A cysteine sat in the middle of the site, on a helix it shared with two phenylalanines and a leucine. Nearby lay an acidic loop carrying two aromatic rings, and beyond that a helix bearing arginine and lysine. This surface belonged to our target, a colicin immunity protein from Pseudomonadota, and the binder was a nanobody.

The target sequence: MSVQLILFAKSYVSGRISADIFSEAYMELWKIERDNCFLNKDGKILSESLFSIFCLADMYNGEDDKEDYEFDADLLLRKVGEIISNSGF

The starting nanobody: DVQLVESGGGLVQPGGSLRLSCAASGFGFTILSAGWFRQAPGKEREFIGGINAIRGTTYYAVSVKGRFTISRDNSKNTLYLQMNSLRPEDTAVYYCAALASFGGNPDDVTLYWGQGTLVTVSS

The two are predicted to dock like this:
Amino acid sequence: MSVQLILFAKSYVSGRISADIFSEAYMELWKIERDNCFLNKDGKILSESLFSIFCLADMYNGEDDKEDYEFDADLLLRKVGEIISNSGF
Amino acid sequence: DVQLVESGGGLVQPGGSLRLSCAASGFGFTILSAGWFRQAPGKEREFIGGINAIRGTTYYAVSVKGRFTISRDNSKNTLYLQMNSLRPEDTAVYYCAALASFGGNPDDVTLYWGQGTLVTVSS
């Protein structure tokens, strides 16, 4: 099970790391879990939550050239927190 | 709300090809990201691949890389999965997922799932 990813996301929500660091690191860690076939051992709720967070991280842009559809750090934090809360993890 | 409907599933011989579609319908939405998953009988749901619909960046599971291709038609809000060189182990119910925003407001984003389409690869 890819529990390390949800624990990493909880650390982000707790304010221990910035959105820039989280988005980059989470996406690379998610790809590692994918490549080791650990994602296909997750239950439905965990699997959906981890993919949702990946999609949110992929839409994050902390730069001045951010488009309207991209997420700033404040939105990323709120949405990741919502996913963790709804997941029960 | 957005509704995702998968289509194109069916029976195909090993080595064959199949193209799945995922049509998104609703009002006032924009697809930001999307992906394909599959679930074989008695197994957990497996990630197949995804796309950042804005940047066009694609991501694939190792098990399908080189055989499957994800694309989309922006004008129809439709995501495609082209499956080539199919094997019996590709037999599964295939699901699409999409992250959508509403009214141009990034605060209104939700992940949606389709109900699945069955692909059977058998001689």

Every structure and outcome here was computed rather than measured, with binding judged from models of the complex and how well their interfaces rated. Numbering ran sequentially along each chain, without an antibody scheme.

At the start, the nanobody's framework covered target W30, R34 and F51, its CDR1 and CDR2 loops lay near target D58, M59 and Y69, and CDR3 stretched from target F51 across to K79. Each round edited the working design, the best so far, and edits were carried forward only if the prediction improved.

## Round 1: position 109

The first edit was V to A at position 109, in CDR3, where the valine rested against target F71. Predicted binding was greatly improved, and alanine entered the working design. It still touched F71, and its backbone now hydrogen-bonded to target K79. Binder L99 also reached target L56, and binder L32 traded target F71 for Y69. The smaller side chain probably let the loop settle closer.

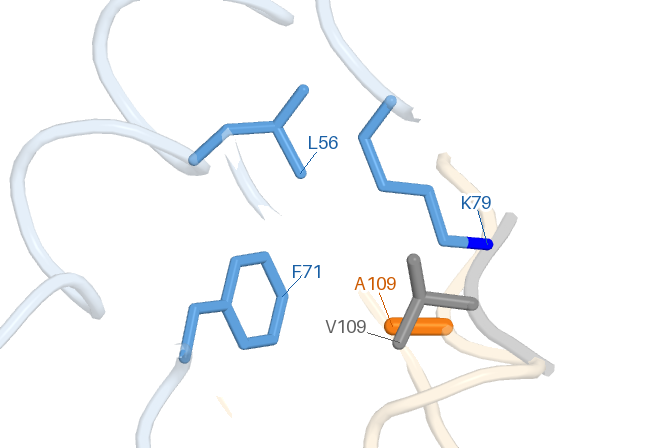
V to A at position 109, with the old side chain gray, the new one orange, and target L56, F71 and K79 blue. Each close-up shows one of several predicted models, with close polar atoms joined by dashes; the text goes by what most predictions agree on, which may be fewer bonds.

## Round 2: position 109

Next came A to Q at position 109, replacing the alanine that met target F71 and K79. This came out far behind in the prediction. The model could not place the binder reliably, so there were no contacts to read, but a long polar side chain may simply have lacked room.

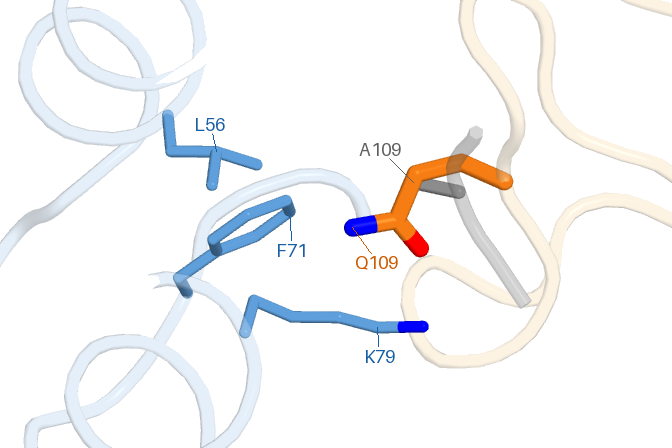
A to Q at position 109, near target L56, F71 and K79.

## Round 3: position 109

A to L at position 109 put a larger hydrocarbon where alanine touched target F71 and K79. It was predicted to weaken binding severely, again without a trustworthy docked arrangement. With valine, glutamine and leucine all trailing alanine, size looked a likelier explanation than polarity.

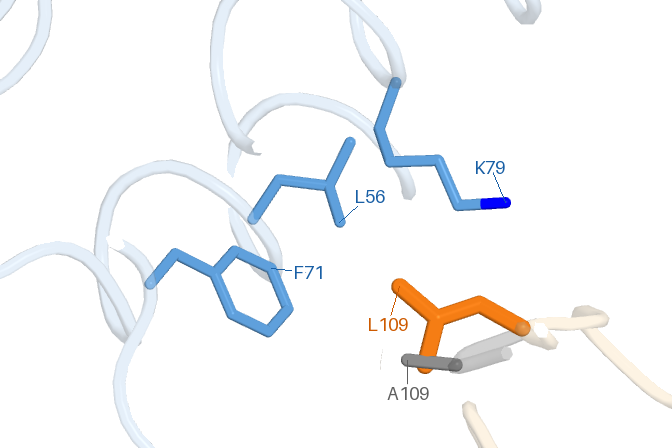
A to L at position 109, near target L56, F71 and K79.

## Round 4: position 99

Earlier in CDR3, a leucine lay against target C55 and L56. With L to H at position 99, predicted binding was reduced. Histidine kept both neighbours, so contacts alone did not explain the drop. Its flat, polar ring presumably suited this nonpolar patch less well.

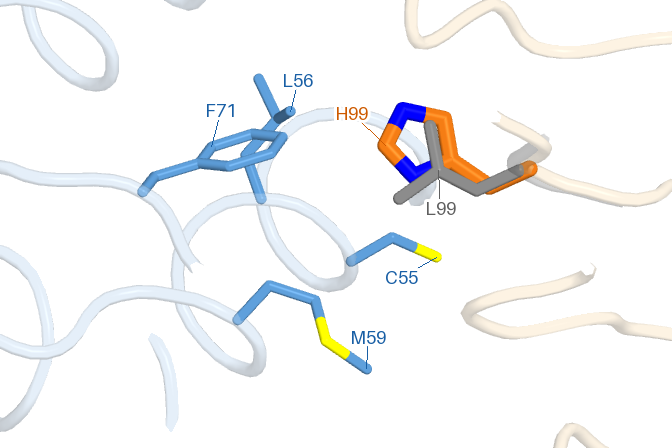
L to H at position 99, among target C55, L56, M59 and F71.

## Round 5: position 107

D to E at position 107 lengthened a CDR3 acid that formed a salt bridge with target R78 and a backbone hydrogen bond with target K79. Predicted binding was essentially unchanged, so aspartate stayed. Glutamate made both interactions, suggesting that the extra methylene was easily accommodated.

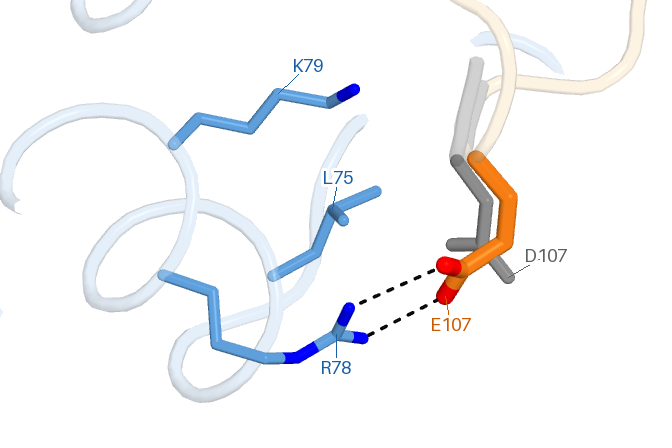
D to E at position 107, beside target L75, R78 and K79.

## Round 6: position 99

L to D at position 99 exchanged the leucine on target C55 and L56 for a short acid. The variant came out far behind in the prediction. Aspartate hardly reached either residue. It likely gave up hydrophobic packing while placing a charge where the cost of shedding water could not be repaid.

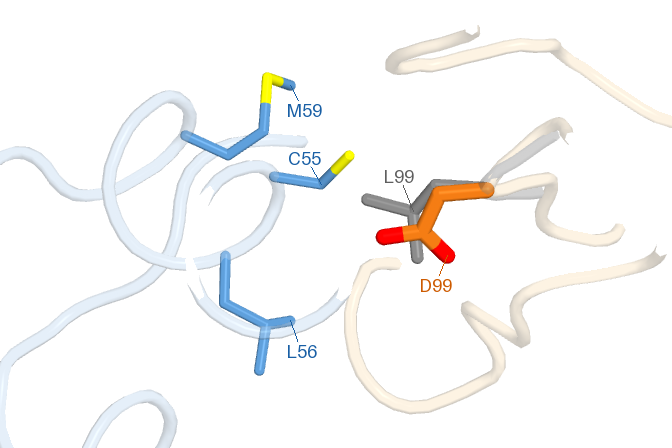
L to D at position 99, with target C55, L56 and M59.

## Round 7: position 32

In CDR1, the edit was L to Y at position 32, whose leucine touched target M59 and Y69. This was predicted to weaken binding. Tyrosine held the same partners, but binder P106 lost target L75, and binder A109 lost target F71. The larger ring may have nudged CDR3 out of place.

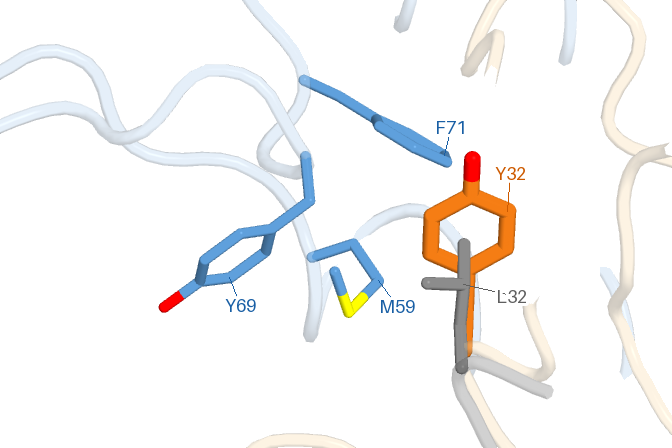
L to Y at position 32, with target M59, Y69 and F71.

## Round 8: positions 107 and 109

Two edits came together: D to E at position 107, the partner of target R78, and A to V at position 109, next to target F71 and K79. Predicted binding was sharply reduced. Glutamate kept the salt bridge, while valine touched K79 without the backbone hydrogen bond. Valine was the probable cause, since glutamate alone had been neutral and the second edit undid round 1.

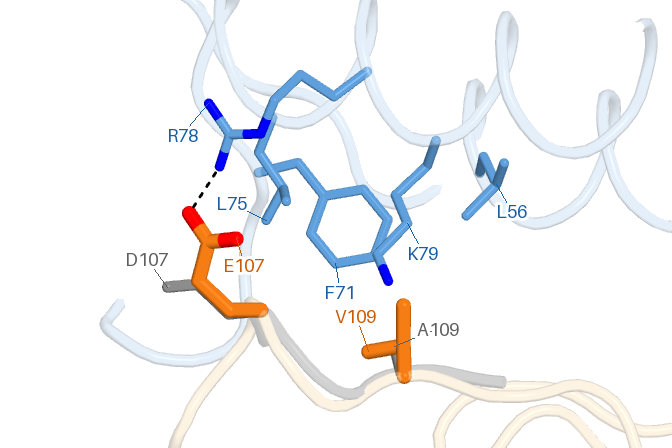
D to E at position 107 and A to V at position 109, with target F71, L75, R78 and K79.

## Round 9: position 55

Over in CDR2, R to Y at position 55 replaced an arginine paired with target D58. The tyrosine came out behind in the prediction. It hydrogen-bonded to target E70, but the salt bridge was gone. A positive side chain seemed the better match for this acidic corner.

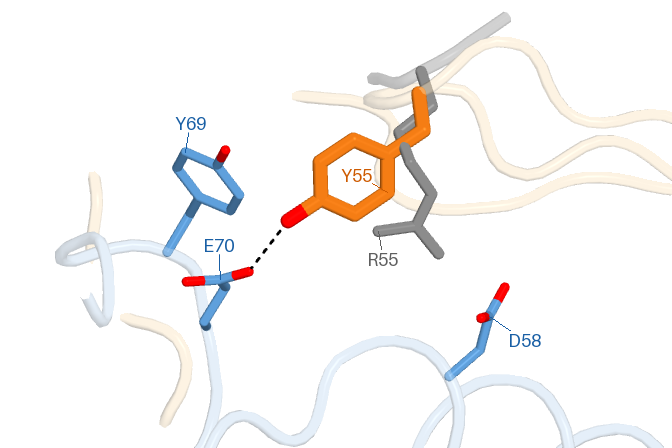
R to Y at position 55, near target D58, Y69 and E70.

## Round 10: position 111

Late in CDR3, a leucine rested on target F51 and S52, and the edit was L to F at position 111. It came out ahead in the prediction and joined the working design. The ring left F51, kept S52, and reached target C55, L56 and I83, while binder L99 gave up C55. Phenylalanine appeared to fill the hydrophobic space between two target helices more completely.

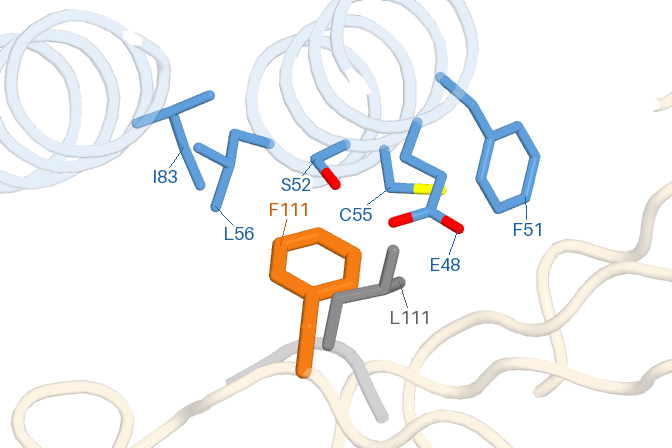
L to F at position 111, among target F51, S52, C55, L56 and I83.

## Round 11: position 107

With F111 in the binder, D to E at position 107 came up again, the aspartate still engaging target R78 and K79. The two designs came out about level in the prediction, and aspartate remained. Both the salt bridge and the backbone bond survived, so the acid's length again seemed unimportant.

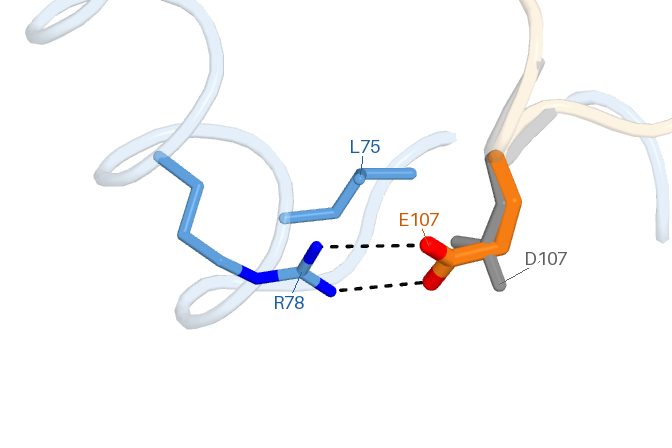
D to E at position 107, beside target L75 and R78.

## Round 12: positions 54 and 108

This round paired I to K at position 54, a CDR2 residue lying on target Y69, with D to T at position 108, a CDR3 residue that only grazed target K79. Predicted binding was improved, and both edits were carried forward. The contacts stayed the same and offered no explanation. Adding a positive charge and removing a negative one might have suited an acidic target, but neither edit was tested alone.

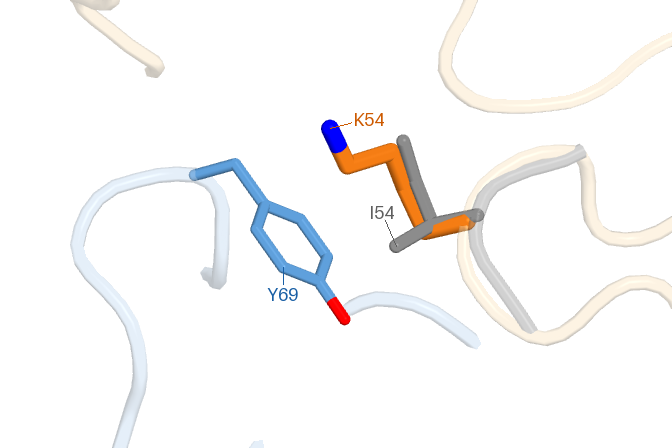
I to K at position 54, next to target Y69.

## Round 13: positions 99 and 106

L to V at position 99 shortened the side chain on target L56, and P to K at position 106 replaced a CDR3 proline nestled among target D68, Y69, F71 and L75. Together they were predicted to weaken binding greatly. Valine touched target C55 instead of L56, and lysine lost Y69 while hydrogen-bonding to the backbone of target D68 and E70. Poorer packing or a looser loop may have outweighed those bonds, though the two effects could not be separated.

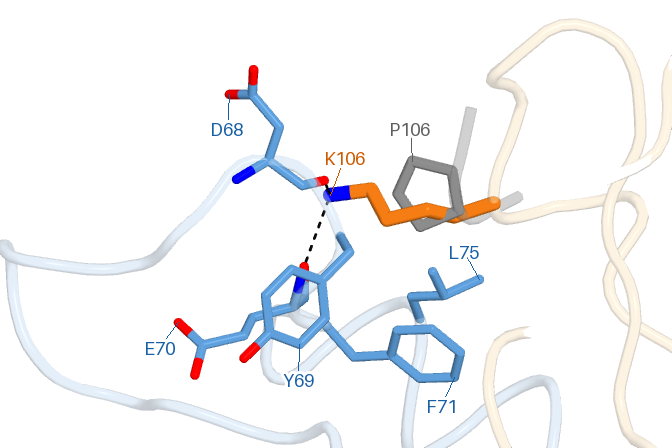
P to K at position 106, with target D68, Y69, E70, F71 and L75.

## Round 14: positions 106 and 109

P to I at position 106 changed that same proline, alongside A to Q at position 109, where alanine met target F71 and K79. The pair came out far behind in the prediction. Isoleucine lost target D68, glutamine lacked the backbone bond to K79, and binder L32 came away from target M59 and Y69. Crowding at 109 would fit round 2, although isoleucine could have contributed too.

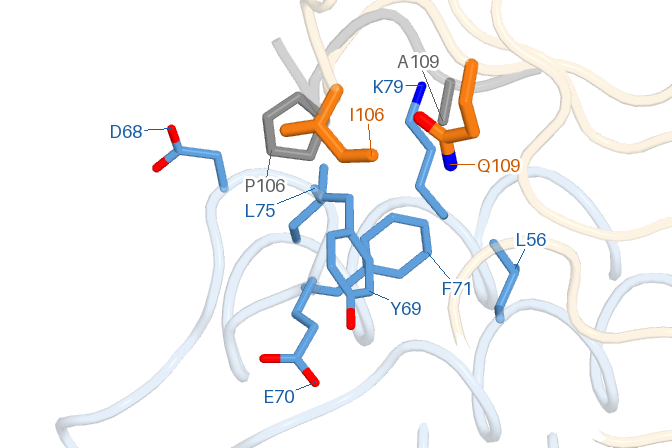
P to I at position 106 and A to Q at position 109, with target D68, Y69, F71, L75 and K79.

## Round 15: position 99

L to I at position 99 moved the branch point of the side chain touching target L56. Predicted binding was greatly reduced. Isoleucine still met L56, but binder F111 shifted from target L56 and I83 toward F51, and binder R55 lost its salt bridge to target D58. Branching near the backbone apparently disturbed the neighbours, so shape seemed to matter here as well as hydrophobicity.

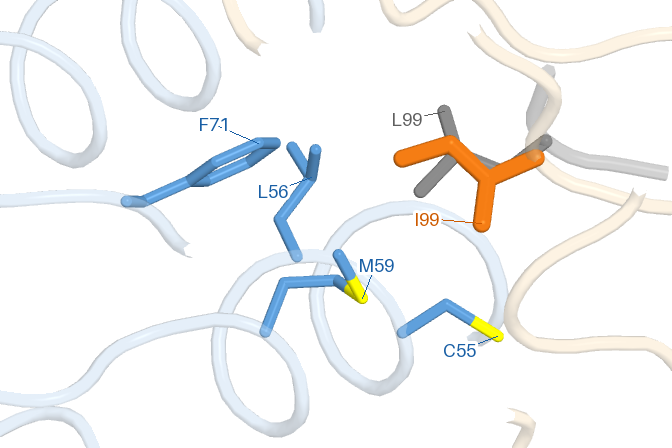
L to I at position 99, among target C55, L56, M59 and F71.

## Round 16: position 106

P to I at position 106 then appeared alone, replacing the proline against target D68, Y69, F71 and L75. It was predicted to weaken binding. Isoleucine retained all but D68, and binder L32 lost target Y69. Proline's compact ring and restricted backbone probably helped CDR3 fit the target's loop.

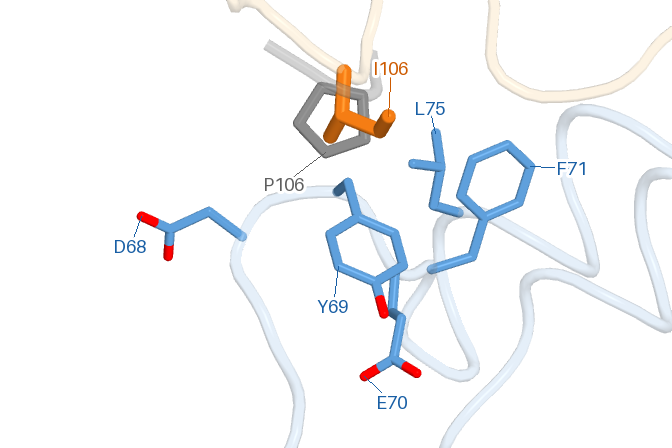
P to I at position 106, with target D68, Y69, E70, F71 and L75.

## Round 17: positions 108 and 111

T to G at position 108 removed a side chain that skimmed target K79, and F to L at position 111 replaced the ring on target S52, C55, L56 and I83. This combination came out behind in the prediction. Glycine remained on the fringe, while leucine reached only target F51 and S52. Round 10 suggested that losing the ring was costly, but glycine's share was unknown.

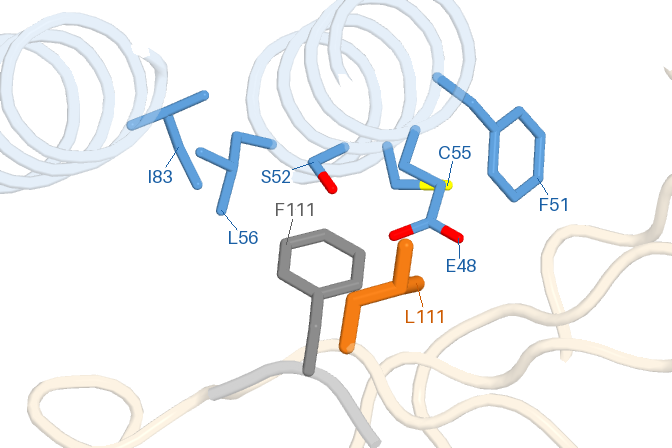
F to L at position 111, among target F51, S52, C55, L56 and I83.

## Round 18: position 107

D to R at position 107 reversed the charge of the residue paired with target R78. Predicted binding was about the same, and the edit was not kept. Arginine sat close to the like-charged R78, yet it leaned on target L75 and preserved the backbone bond to target K79. Perhaps the salt bridge was worth little, or the new packing offset its loss.

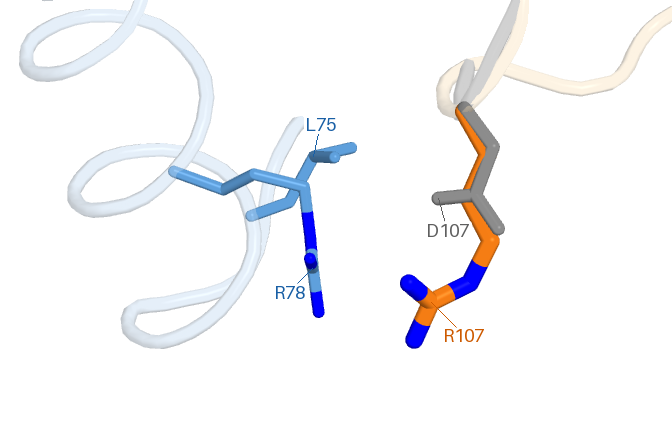
D to R at position 107, beside target L75 and R78.

## Round 19: position 107

D to W at position 107 put a large aromatic ring where aspartate met target R78 and K79. It came out roughly even in the prediction, leaving aspartate in place. Tryptophan spread over target D74, L75 and R78. The backbone bond to K79 persisted, as in every variant here, which may explain the position's tolerance.

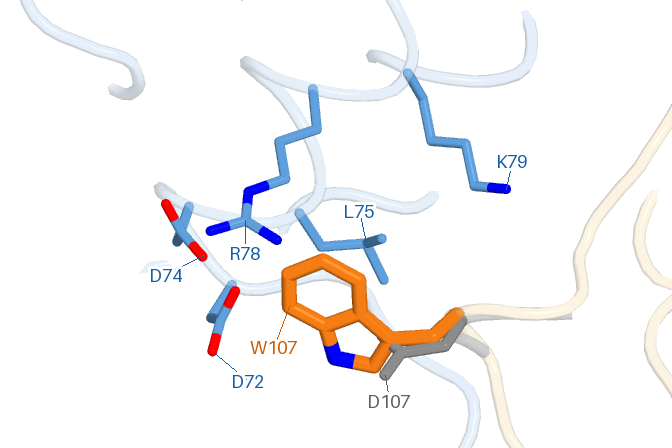
D to W at position 107, with target D74, L75, R78 and K79.

## What the predictions favored

The best design overall was the working design from round 12. It carried I to K at position 54, D to T at position 108, V to A at position 109 and L to F at position 111. It came out far ahead of the start in the prediction, with a confidently modelled interface.

Its sequence: DVQLVESGGGLVQPGGSLRLSCAASGFGFTILSAGWFRQAPGKEREFIGGINAKRGTTYYAVSVKGRFTISRDNSKNTLYLQMNSLRPEDTAVYYCAALASFGGNPDTATFYWGQGTLVTVSS

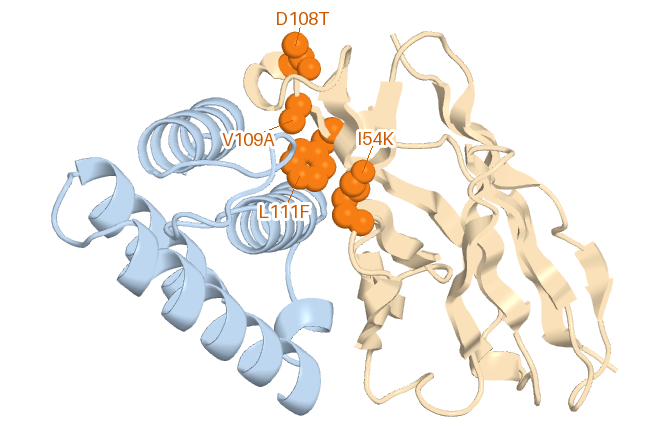
The whole final complex, with the target pale blue, the binder pale orange, and side chains that differ from the start as orange spheres.

Above all, the predictions favored a closely fitting CDR3. That meant a small alanine at 109, against target F71 with its backbone bonded to target K79, and proline at 106 along the target's loop. It also meant leucine at 99 on target L56, beside a phenylalanine at 111 that reached target I83 and the central cysteine, C55.

Around that core, the models preferred leucine to tyrosine at binder position 32, and arginine to tyrosine at 55, facing target D58. Binder K54 and T108 were favored as a pair, while position 107 accepted acidic, basic and aromatic side chains alike. The binder's F37, F47 and Y59 covered target W30, F51 and F54, but were never varied.

The choices to avoid, by these predictions, were side chains larger than alanine at 109, polar, charged or beta-branched ones at 99, and giving up the proline at 106 or the ring at 111.